# Nanobody substitutions against a bacterial prolyl isomerase

A tyrosine on a strand of the target, a peptidyl-prolyl cis-trans isomerase from Pseudomonadota, met the starting nanobody in two ways: its backbone hydrogen-bonded to CDR2, and it packed against a leucine of the same loop. All structures and effects described here came from computation, and none was measured experimentally.

Target sequence: MKPTPATPPTPSTPSTPSTSAAPERAPTVGRDSYLTLHYSLSDVDKTDYVSTFDLSPATLQMGSGQLAETLEACLIGMAAGERRVFELAAEDAFGPHNPRLIERIARSALPAEVELKVNSLIEFSSPDGAGDFAGFLRELTESSATFDFNHPLAGKPVRFEVHIIAIM

Starting nanobody: QLQLQESGPGLVKPSETLSLTCTVSGGSIIFDFSLWSWIRQPPGKGLEWIGHILGTSLTKYNPSLKNRVTISVDTSKNQFSLKLSSVTAADTAVYYCARLAGPGQGSSSRGQGTLVTVSS

Predicted starting complex, target first:
């Protein structure tokens, strides 16, 4: 004797408290994420080179070249709402100070029309035609001028503070 | 592609403040840690570096001008600005904004320049 099939119960519209049935893992920063974030880059004494924290948040396309790859790498795996501080050695920031980029040039070899002042930026033309570049005059004697072609932040550890606002 | 464009008054009276703005497109001042610079060329003379800013806060100025120069960034407009106070006829020049890169940092870029005349 088979039971008479009952009308299938209409599933109750559950006020299902279980909002956790889906994975609760928030999206995290990936290699092609589009972010809204706050950040600062500062020296070890927390003096800012740049900060957005008192301004509107910035937007960043990961993988675009907007931000140096070593700084981008810090962001991988962060979640929206997360705030972190990264203390980076010079090698992981703008690179080591390169003493081969400090050059001493005889004053007689410099163009006469250039005004030489210590702590001034002087443009040079590349002799191989690769374009112009610039160096800081660090020292000037009667016979020579010493130029520094390093990035100003080369050799410096940096503090990189990040607050992820949104991952889109 | 990166473009820089100077704007501001072409005529400034002596003792007043020269004020110029550089609008940057095709790049980002706050993410690009190059030297966002002002340079000038007085008539019949070579180029003179005025100063630069890196990021929003790290400024460096030509020592011969340093008490008269302010360079700042407006991050919302992607612009950086020059103020040069207490001008005289000696400040008459073509003024350029520039992105100056070091070796291995890519090429430097410069705006078209704008003539500023200091005259009564």
């Amino acid at each position: 004797m088979k039971p008479t099939p009952a009308t299938p119960p209409t599933p109750s519209t559950p006020s299902t408290p279980s909002t956790s049935a889906a994975p609760e893992r928030a999206p995290t920063v990936g290699r092609d994420s589009y972010l809204t974030l706050h950040y600062s880059l500062s020296d070890v004494d927390k003096t800012d080179y740049v900060s957005t924290f008192d301004l509107s948040p910035a937007t960043l396309q990961m993988g675009s070249g907007q931000l140096a790859e070593t700084l981008e790498a810090c962001l991988i795996g962060m979640a929206a709402g997360e705030r972190r501080v990264f203390e980076l050695a010079a090698e992981d920031a703008f690179g080591p100070h390169n003493p081969r980029l400090i050059e001493r040039i005889a004053r007689s070899a410099l163009p006469a029309e250039v005004e030489l002042k210590v702590n001034s930026l002087i443009e040079f033309s590349s002799p191989d035609g690769a374009g112009d570049f610039a160096g800081f005059l660090r020292e000037l004697t009667e016979s020579s001028a010493t130029f520094d072609f390093n990035h100003p932040l080369a050799g410096k550890p940096v503090r990189f503070e990040v607050h992820i606002i949104a991952i889109m | 592609q990166l473009q820089l464009q100077e704007s501001g008054p072409g005529l400034v009276k002596p003792s007043e403040t020269l004020s110029l703005t550089c609008t940057v497109s095709g790049g980002s001042i706050i993410f690009d840690f190059s030297l966002w610079s002002w340079i000038r060329q007085p008539p019949g003379k070579g180029l003179e570096w005025i100063g630069h800013i890196l990021g929003t806060s790290l400024t460096k100025y030509n020592p011969s001008l340093k008490n008269r120069v302010t360079i700042s960034v407006d991050t919302s407009k992607n612009q950086f600005s020059l103020k040069l106070s207490s001008v005289t006829a000696a400040d008459t020049a073509v003024y350029y904004c520039a992105r100056l890169a070091g070796p291995g940092q890519g090429s430097s870029s410069r705006g078209q320049g704008t003539l500023v005349t200091v005259s009564s």

Residues are numbered sequentially along each chain, without an antibody numbering scheme. All substitutions were in the binder, and each mutant was built on and compared with the template, the best design up to that point.

## 1. P103F

P103F, in CDR3, was predicted to be deleterious. The proline had rested against target F149. Phenylalanine kept that contact and added a backbone hydrogen bond to the same residue, while binder T56 gained a hydrogen bond to the backbone of target S51. These apparent gains did not explain the result, and the starting design remained the template.

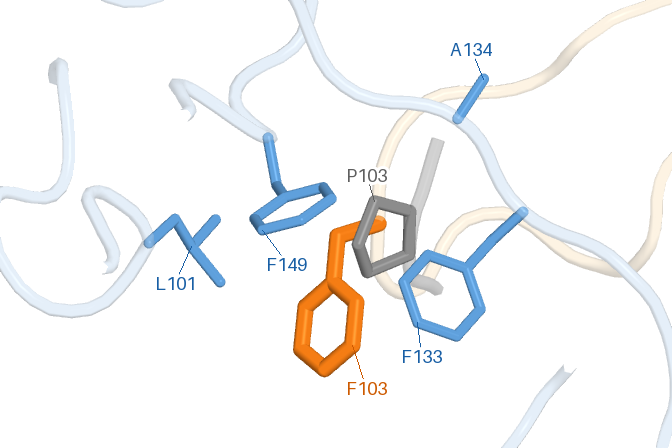
P103F near target L101, F133 and F149, with the old side chain in gray, the new one in orange and target residues in blue. Here and below, any dashes link polar atoms that lie close in one sampled model; a bond that most other predictions lack is treated as absent in the text.

## 2. S57K and G106P

Pairing S57K in CDR2 with G106P in CDR3 gave a poorer predicted binder. Lysine preserved the serine's backbone hydrogen bond with target Y49 and lay against target D48 and Y49. Proline grazed target A130 and D132, where glycine had had no stable partner. Neither change showed an obvious defect, and their effects could not be separated here.

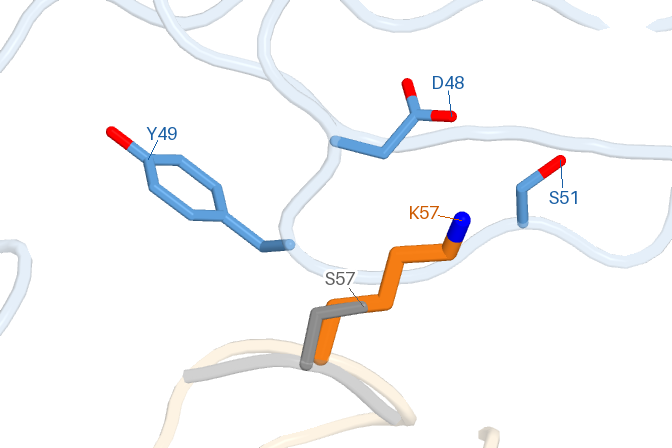
S57K beside target D48, Y49 and S51.

## 3. F33P, T56R, L100I and Q105E

The mutant carrying F33P, T56R, L100I and Q105E was far less likely to bind, by the model. In the template, binder F33 sat against target L41, V50 and F94 and made a backbone hydrogen bond to target H151. Binder T56 paired with the backbone of target Y49, binder L100 touched target L121, and binder Q105 brushed target H151.

The mutant could not be placed reliably on the target. Proline removes both an aromatic ring and a backbone NH, which made F33P a plausible cause, but any of the four could have contributed.

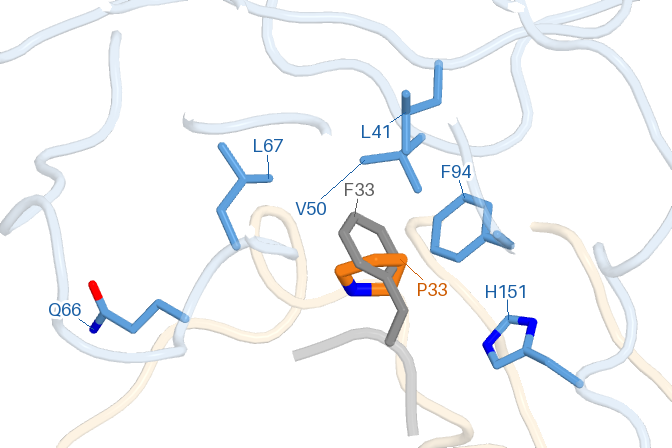
F33P with target L41, V50, F94 and H151.

## 4. K60E and P103R

Together, K60E in CDR2 and P103R in CDR3 were predicted to be beneficial. Binder K60 had been close to the positive charge of target R138, and glutamate removed that like-charge pairing while staying against target F136. Arginine kept the proline's contact with target F149, added a backbone hydrogen bond to it, reached target L101 and F133, and formed a salt bridge with target E103. Binder S108 also gained a backbone bond with target D132.

Better charge matching at either position may have helped, though neither substitution was tested alone. This mutant became the template.

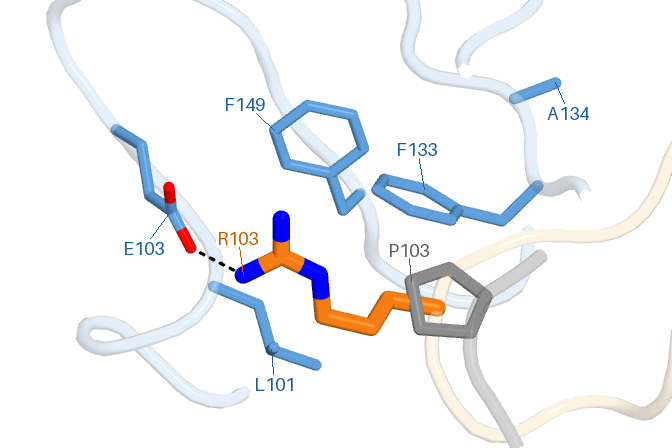
P103R among target L101, E103, F133 and F149.

## 5. R103F and Q105E

R103F with Q105E, both in CDR3, was predicted to be highly damaging. Phenylalanine gave up the arginine's salt bridge and its backbone bond to target F149, settling against target L121, A134, G135, F149 and N150. Binder residue 105 left target H151 for the fringe of target D132 and F133. Backbone bonds from binder A101 to target A134 and from binder S108 to target D132 also disappeared, suggesting that the whole loop was less well anchored.

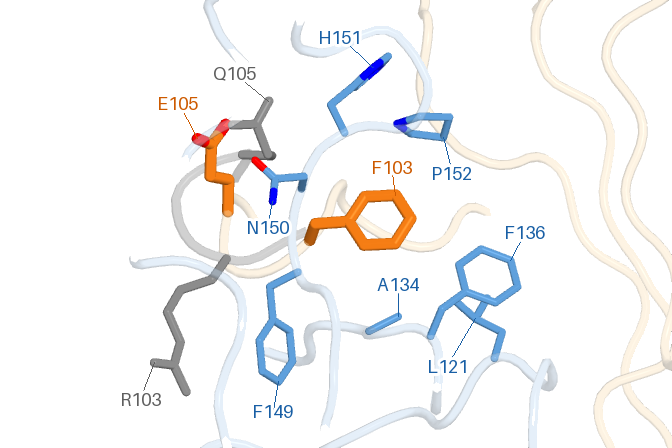
R103F and Q105E with target L121, A134, F149, N150 and H151.

## 6. F31I and G106P

The prediction for F31I in CDR1, combined with G106P, was a harmful one. Binder F31 had covered target Y39, A58, T59, L60, Q66 and L67, and the smaller isoleucine no longer reached T59 or L60. Proline lost the glycine's faint contact with target D132. Binder S57 gained hydrogen bonds, but binder L54, T56 and Q105 each lost packing, which may have outweighed that gain.

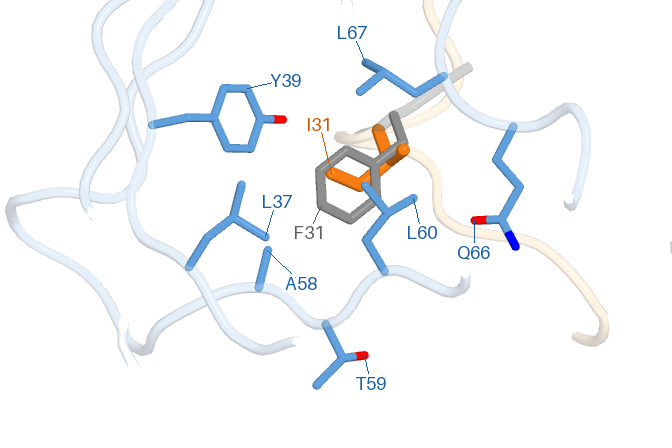
F31I against target Y39, A58, T59, L60, Q66 and L67.

## 7. F31E

F31E alone produced a much poorer predicted binder. Glutamate touched target Y39 and Q66 and hydrogen-bonded to the latter, but abandoned target A58, T59, L60 and L67. Binder L100, over in CDR3, lost its packing as well. A hydrogen bond was probably poor compensation for replacing a nonpolar ring with a charge beside two leucines, since a carboxylate is costly to take out of water.

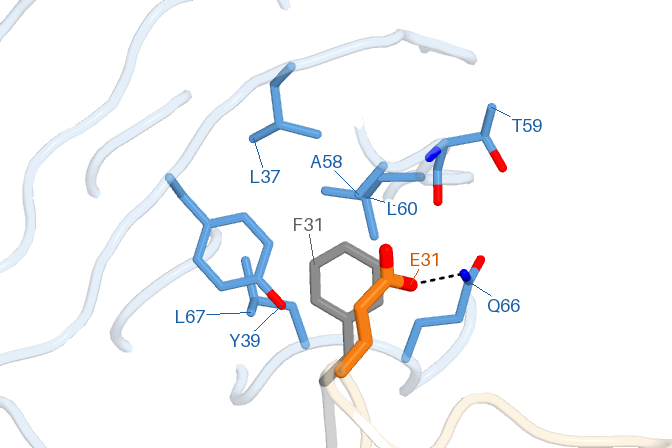
F31E with target Y39, L60, Q66 and L67.

## 8. S57K

On its own, S57K was predicted to be neutral. Like serine, lysine touched target Y49 and paired with its backbone, and it added packing and a salt bridge with target D48. Surface salt bridges often yield little because water competes for both charges, which may have applied here. The template kept its serine.

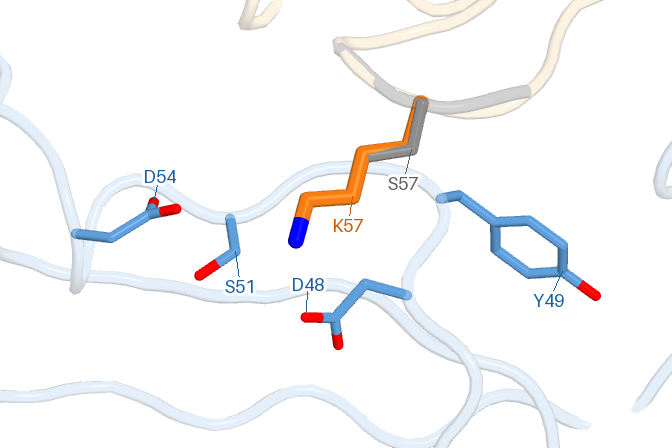
S57K near target D48, Y49, S51 and D54.

## 9. I30Y

I30Y, in CDR1, was predicted to be strongly deleterious. Isoleucine had leaned on target V50 and made a backbone hydrogen bond to target Y39. Tyrosine retained both interactions and spread over target Y39, T52 and A58, while binder T56 lost its contact with target V50. The larger ring may have crowded CDR2, but the contacts did not account for so large a penalty.

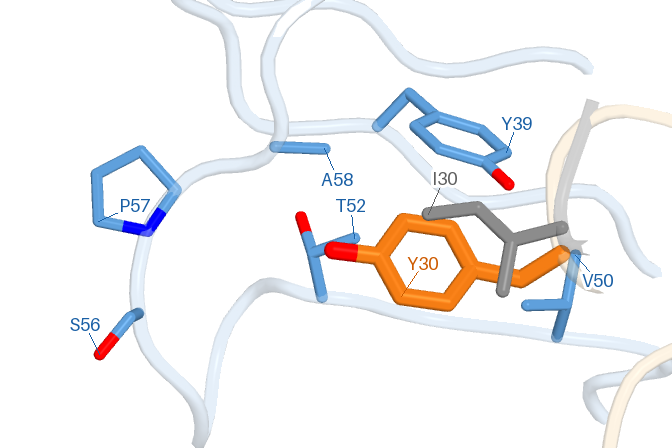
I30Y beside target Y39, V50, T52 and A58.

## 10. R103F and G106P

With R103F and G106P, the nanobody was less likely to bind, by the model. Phenylalanine lay along target F136 and the stretch from F149 to P152, without the arginine's salt bridge or backbone bond. Proline only skimmed target G131 and D132. As in mutant 5, binder A101 lost its backbone bond with target A134, so the new packing apparently did not make up for the lost polar anchors.

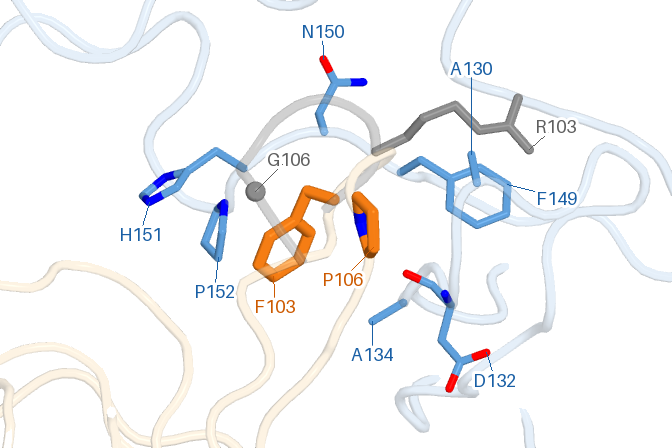
R103F and G106P with target D132, A134, F149, H151 and P152.

## 11. G106P

G106P by itself was predicted to be harmless, though it brought no gain and was not kept. The glycine's marginal contact with target D132 vanished, and proline found no lasting partner. This suggested that the penalties in mutants 6 and 10 came from F31I and R103F, respectively, or from their pairing with the proline.

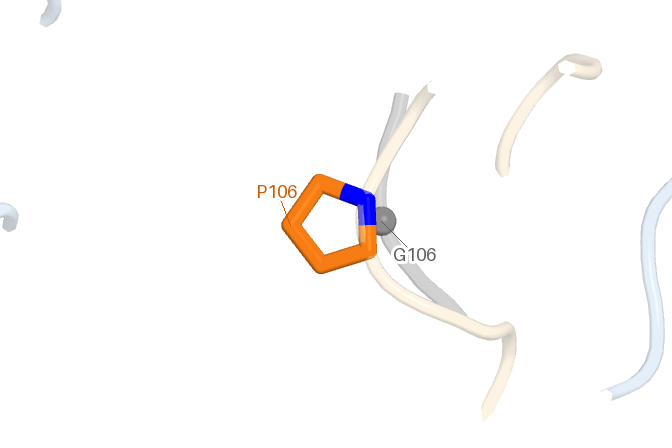
G106P, with no target residue near enough to be drawn.

## 12. F31I, S57K, R103F and G106P

The combination of F31I, S57K, R103F and G106P was predicted to be advantageous. Binder I31 touched target Y39, L60 and Q66, a smaller area than phenylalanine had covered, and binder K57 formed its salt bridge with target D48. Binder F103 exchanged the arginine's polar bonds for a nonpolar cluster of target L121, F136, F149 and P152, and binder P106 now rested on target A130. Binder F33 gained target Y49 and L153 but lost its hydrogen bond to target H151.

None of these substitutions had helped in earlier mutants. Their joint effect may have reflected a different seating of the loops, and no single one could be credited. All four entered the template.

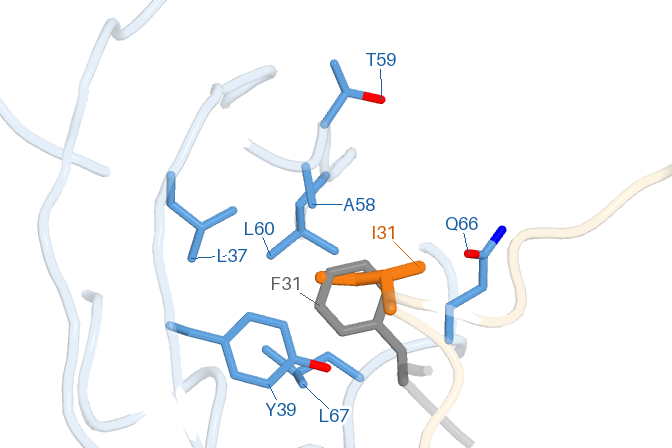
F31I with target Y39, L60, Q66 and their neighbours.

## 13. Q105E

Q105E was predicted to be tolerated, with no real change from the template. Glutamine had made only glancing contact with target D132 and F133, and glutamate did the same while also brushing target A134. The position seemed too peripheral in this template for its charge to matter, and glutamine stayed.

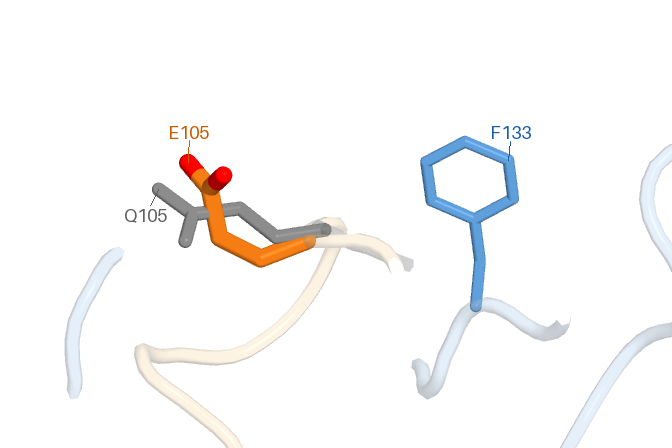
Q105E next to target F133.

## 14. F33R

F33R, in CDR1, was predicted to be severely harmful. The phenylalanine had been surrounded by target L41, Y49, V50, F94 and L153, and with arginine the model found no dependable binding arrangement. A charged guanidinium group probably did not suit this largely hydrophobic pocket. Unlike mutant 3, this one isolated position 33, and it pointed the same way.

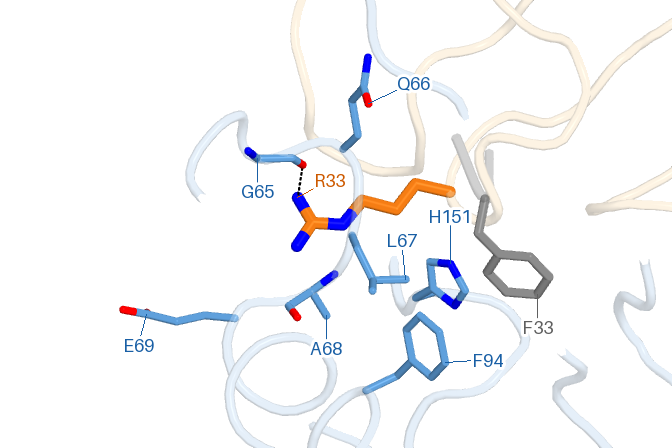
F33R with target Q66, L67, F94 and H151.

## 15. I31M

I31M made the nanobody a far poorer predicted binder. Methionine kept the isoleucine's contacts with target Y39 and L60 but traded target Q66 for L67. Its neighbours shifted too: binder I30 moved from target T52 to V50, and binder F33 left target Y49 and L153 for L67 and L71. Hydrophobicity alone was evidently insufficient at position 31, where side-chain shape may have influenced how the rest of CDR1 sat.

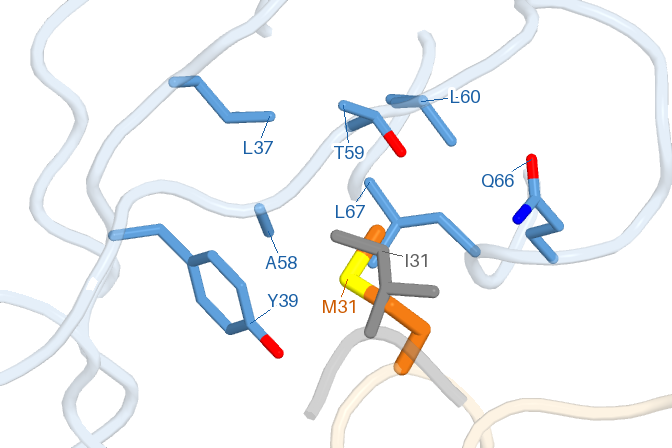
I31M among target Y39, L60, Q66 and L67.

## 16. T59P

T59P, in CDR2, was predicted to be helpful. Neither threonine nor proline made a persistent contact with the target, and binder E48 and S64 lost a salt bridge and a hydrogen bond, respectively, to target K117. The contacts therefore did not explain the gain, although proline may have stiffened the backbone next to the segment that paired with target Y49. The substitution was kept.

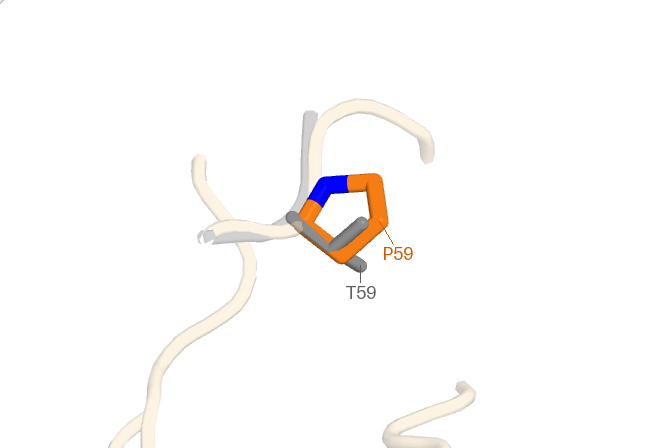
T59P, with no target residue within drawing distance.

## The final design

Mutant 16 was the best overall and a far better predicted binder than the start, with a confidently modelled interface. It differed from the starting nanobody by F31I, S57K, T59P, K60E, P103F and G106P.

Final sequence: QLQLQESGPGLVKPSETLSLTCTVSGGSIIIDFSLWSWIRQPPGKGLEWIGHILGTKLPEYNPSLKNRVTISVDTSKNQFSLKLSSVTAADTAVYYCARLAGFGQPSSSRGQGTLVTVSS

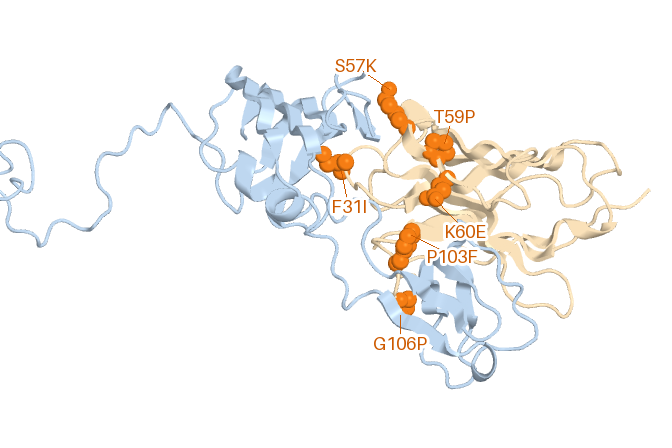
The whole final complex, with the target in pale blue, the binder in pale orange and the side chains that differ from the start as orange spheres.

## What the target wanted from a binder

In CDR1, the predictions favored nonpolar side chains of particular shapes. Binder F33 occupied the pocket formed by target L41, Y49, V50, F94 and L153, and isoleucine was much preferred to tyrosine at binder position 30. Binder position 31, facing target Y39, L60 and Q66, suited phenylalanine, or isoleucine when accompanied by the other substitutions of mutant 12.

In CDR2, the favored designs paired the backbone of binder residues 56 and 57 with target Y49, with either serine or lysine at 57. Proline was preferred at binder position 59, and glutamate at 60 avoided a like charge near target R138, though its contribution was never isolated. Framework W49 of the binder covered target S120, L121 and F136 in both the starting and final designs.

In CDR3, the predictions allowed two ways of engaging target F149 from binder position 103: an arginine that also reached target E103, or a phenylalanine among target L121, F136 and P152. Each was favored only as part of a combination, and phenylalanine fared poorly in other backgrounds.

The predictions argued most strongly against glutamate or methionine at binder position 31, arginine and probably proline at 33, and tyrosine at 30. They favored judging each substitution in the context of the whole interface, since added contacts alone did not reliably make a better predicted binder.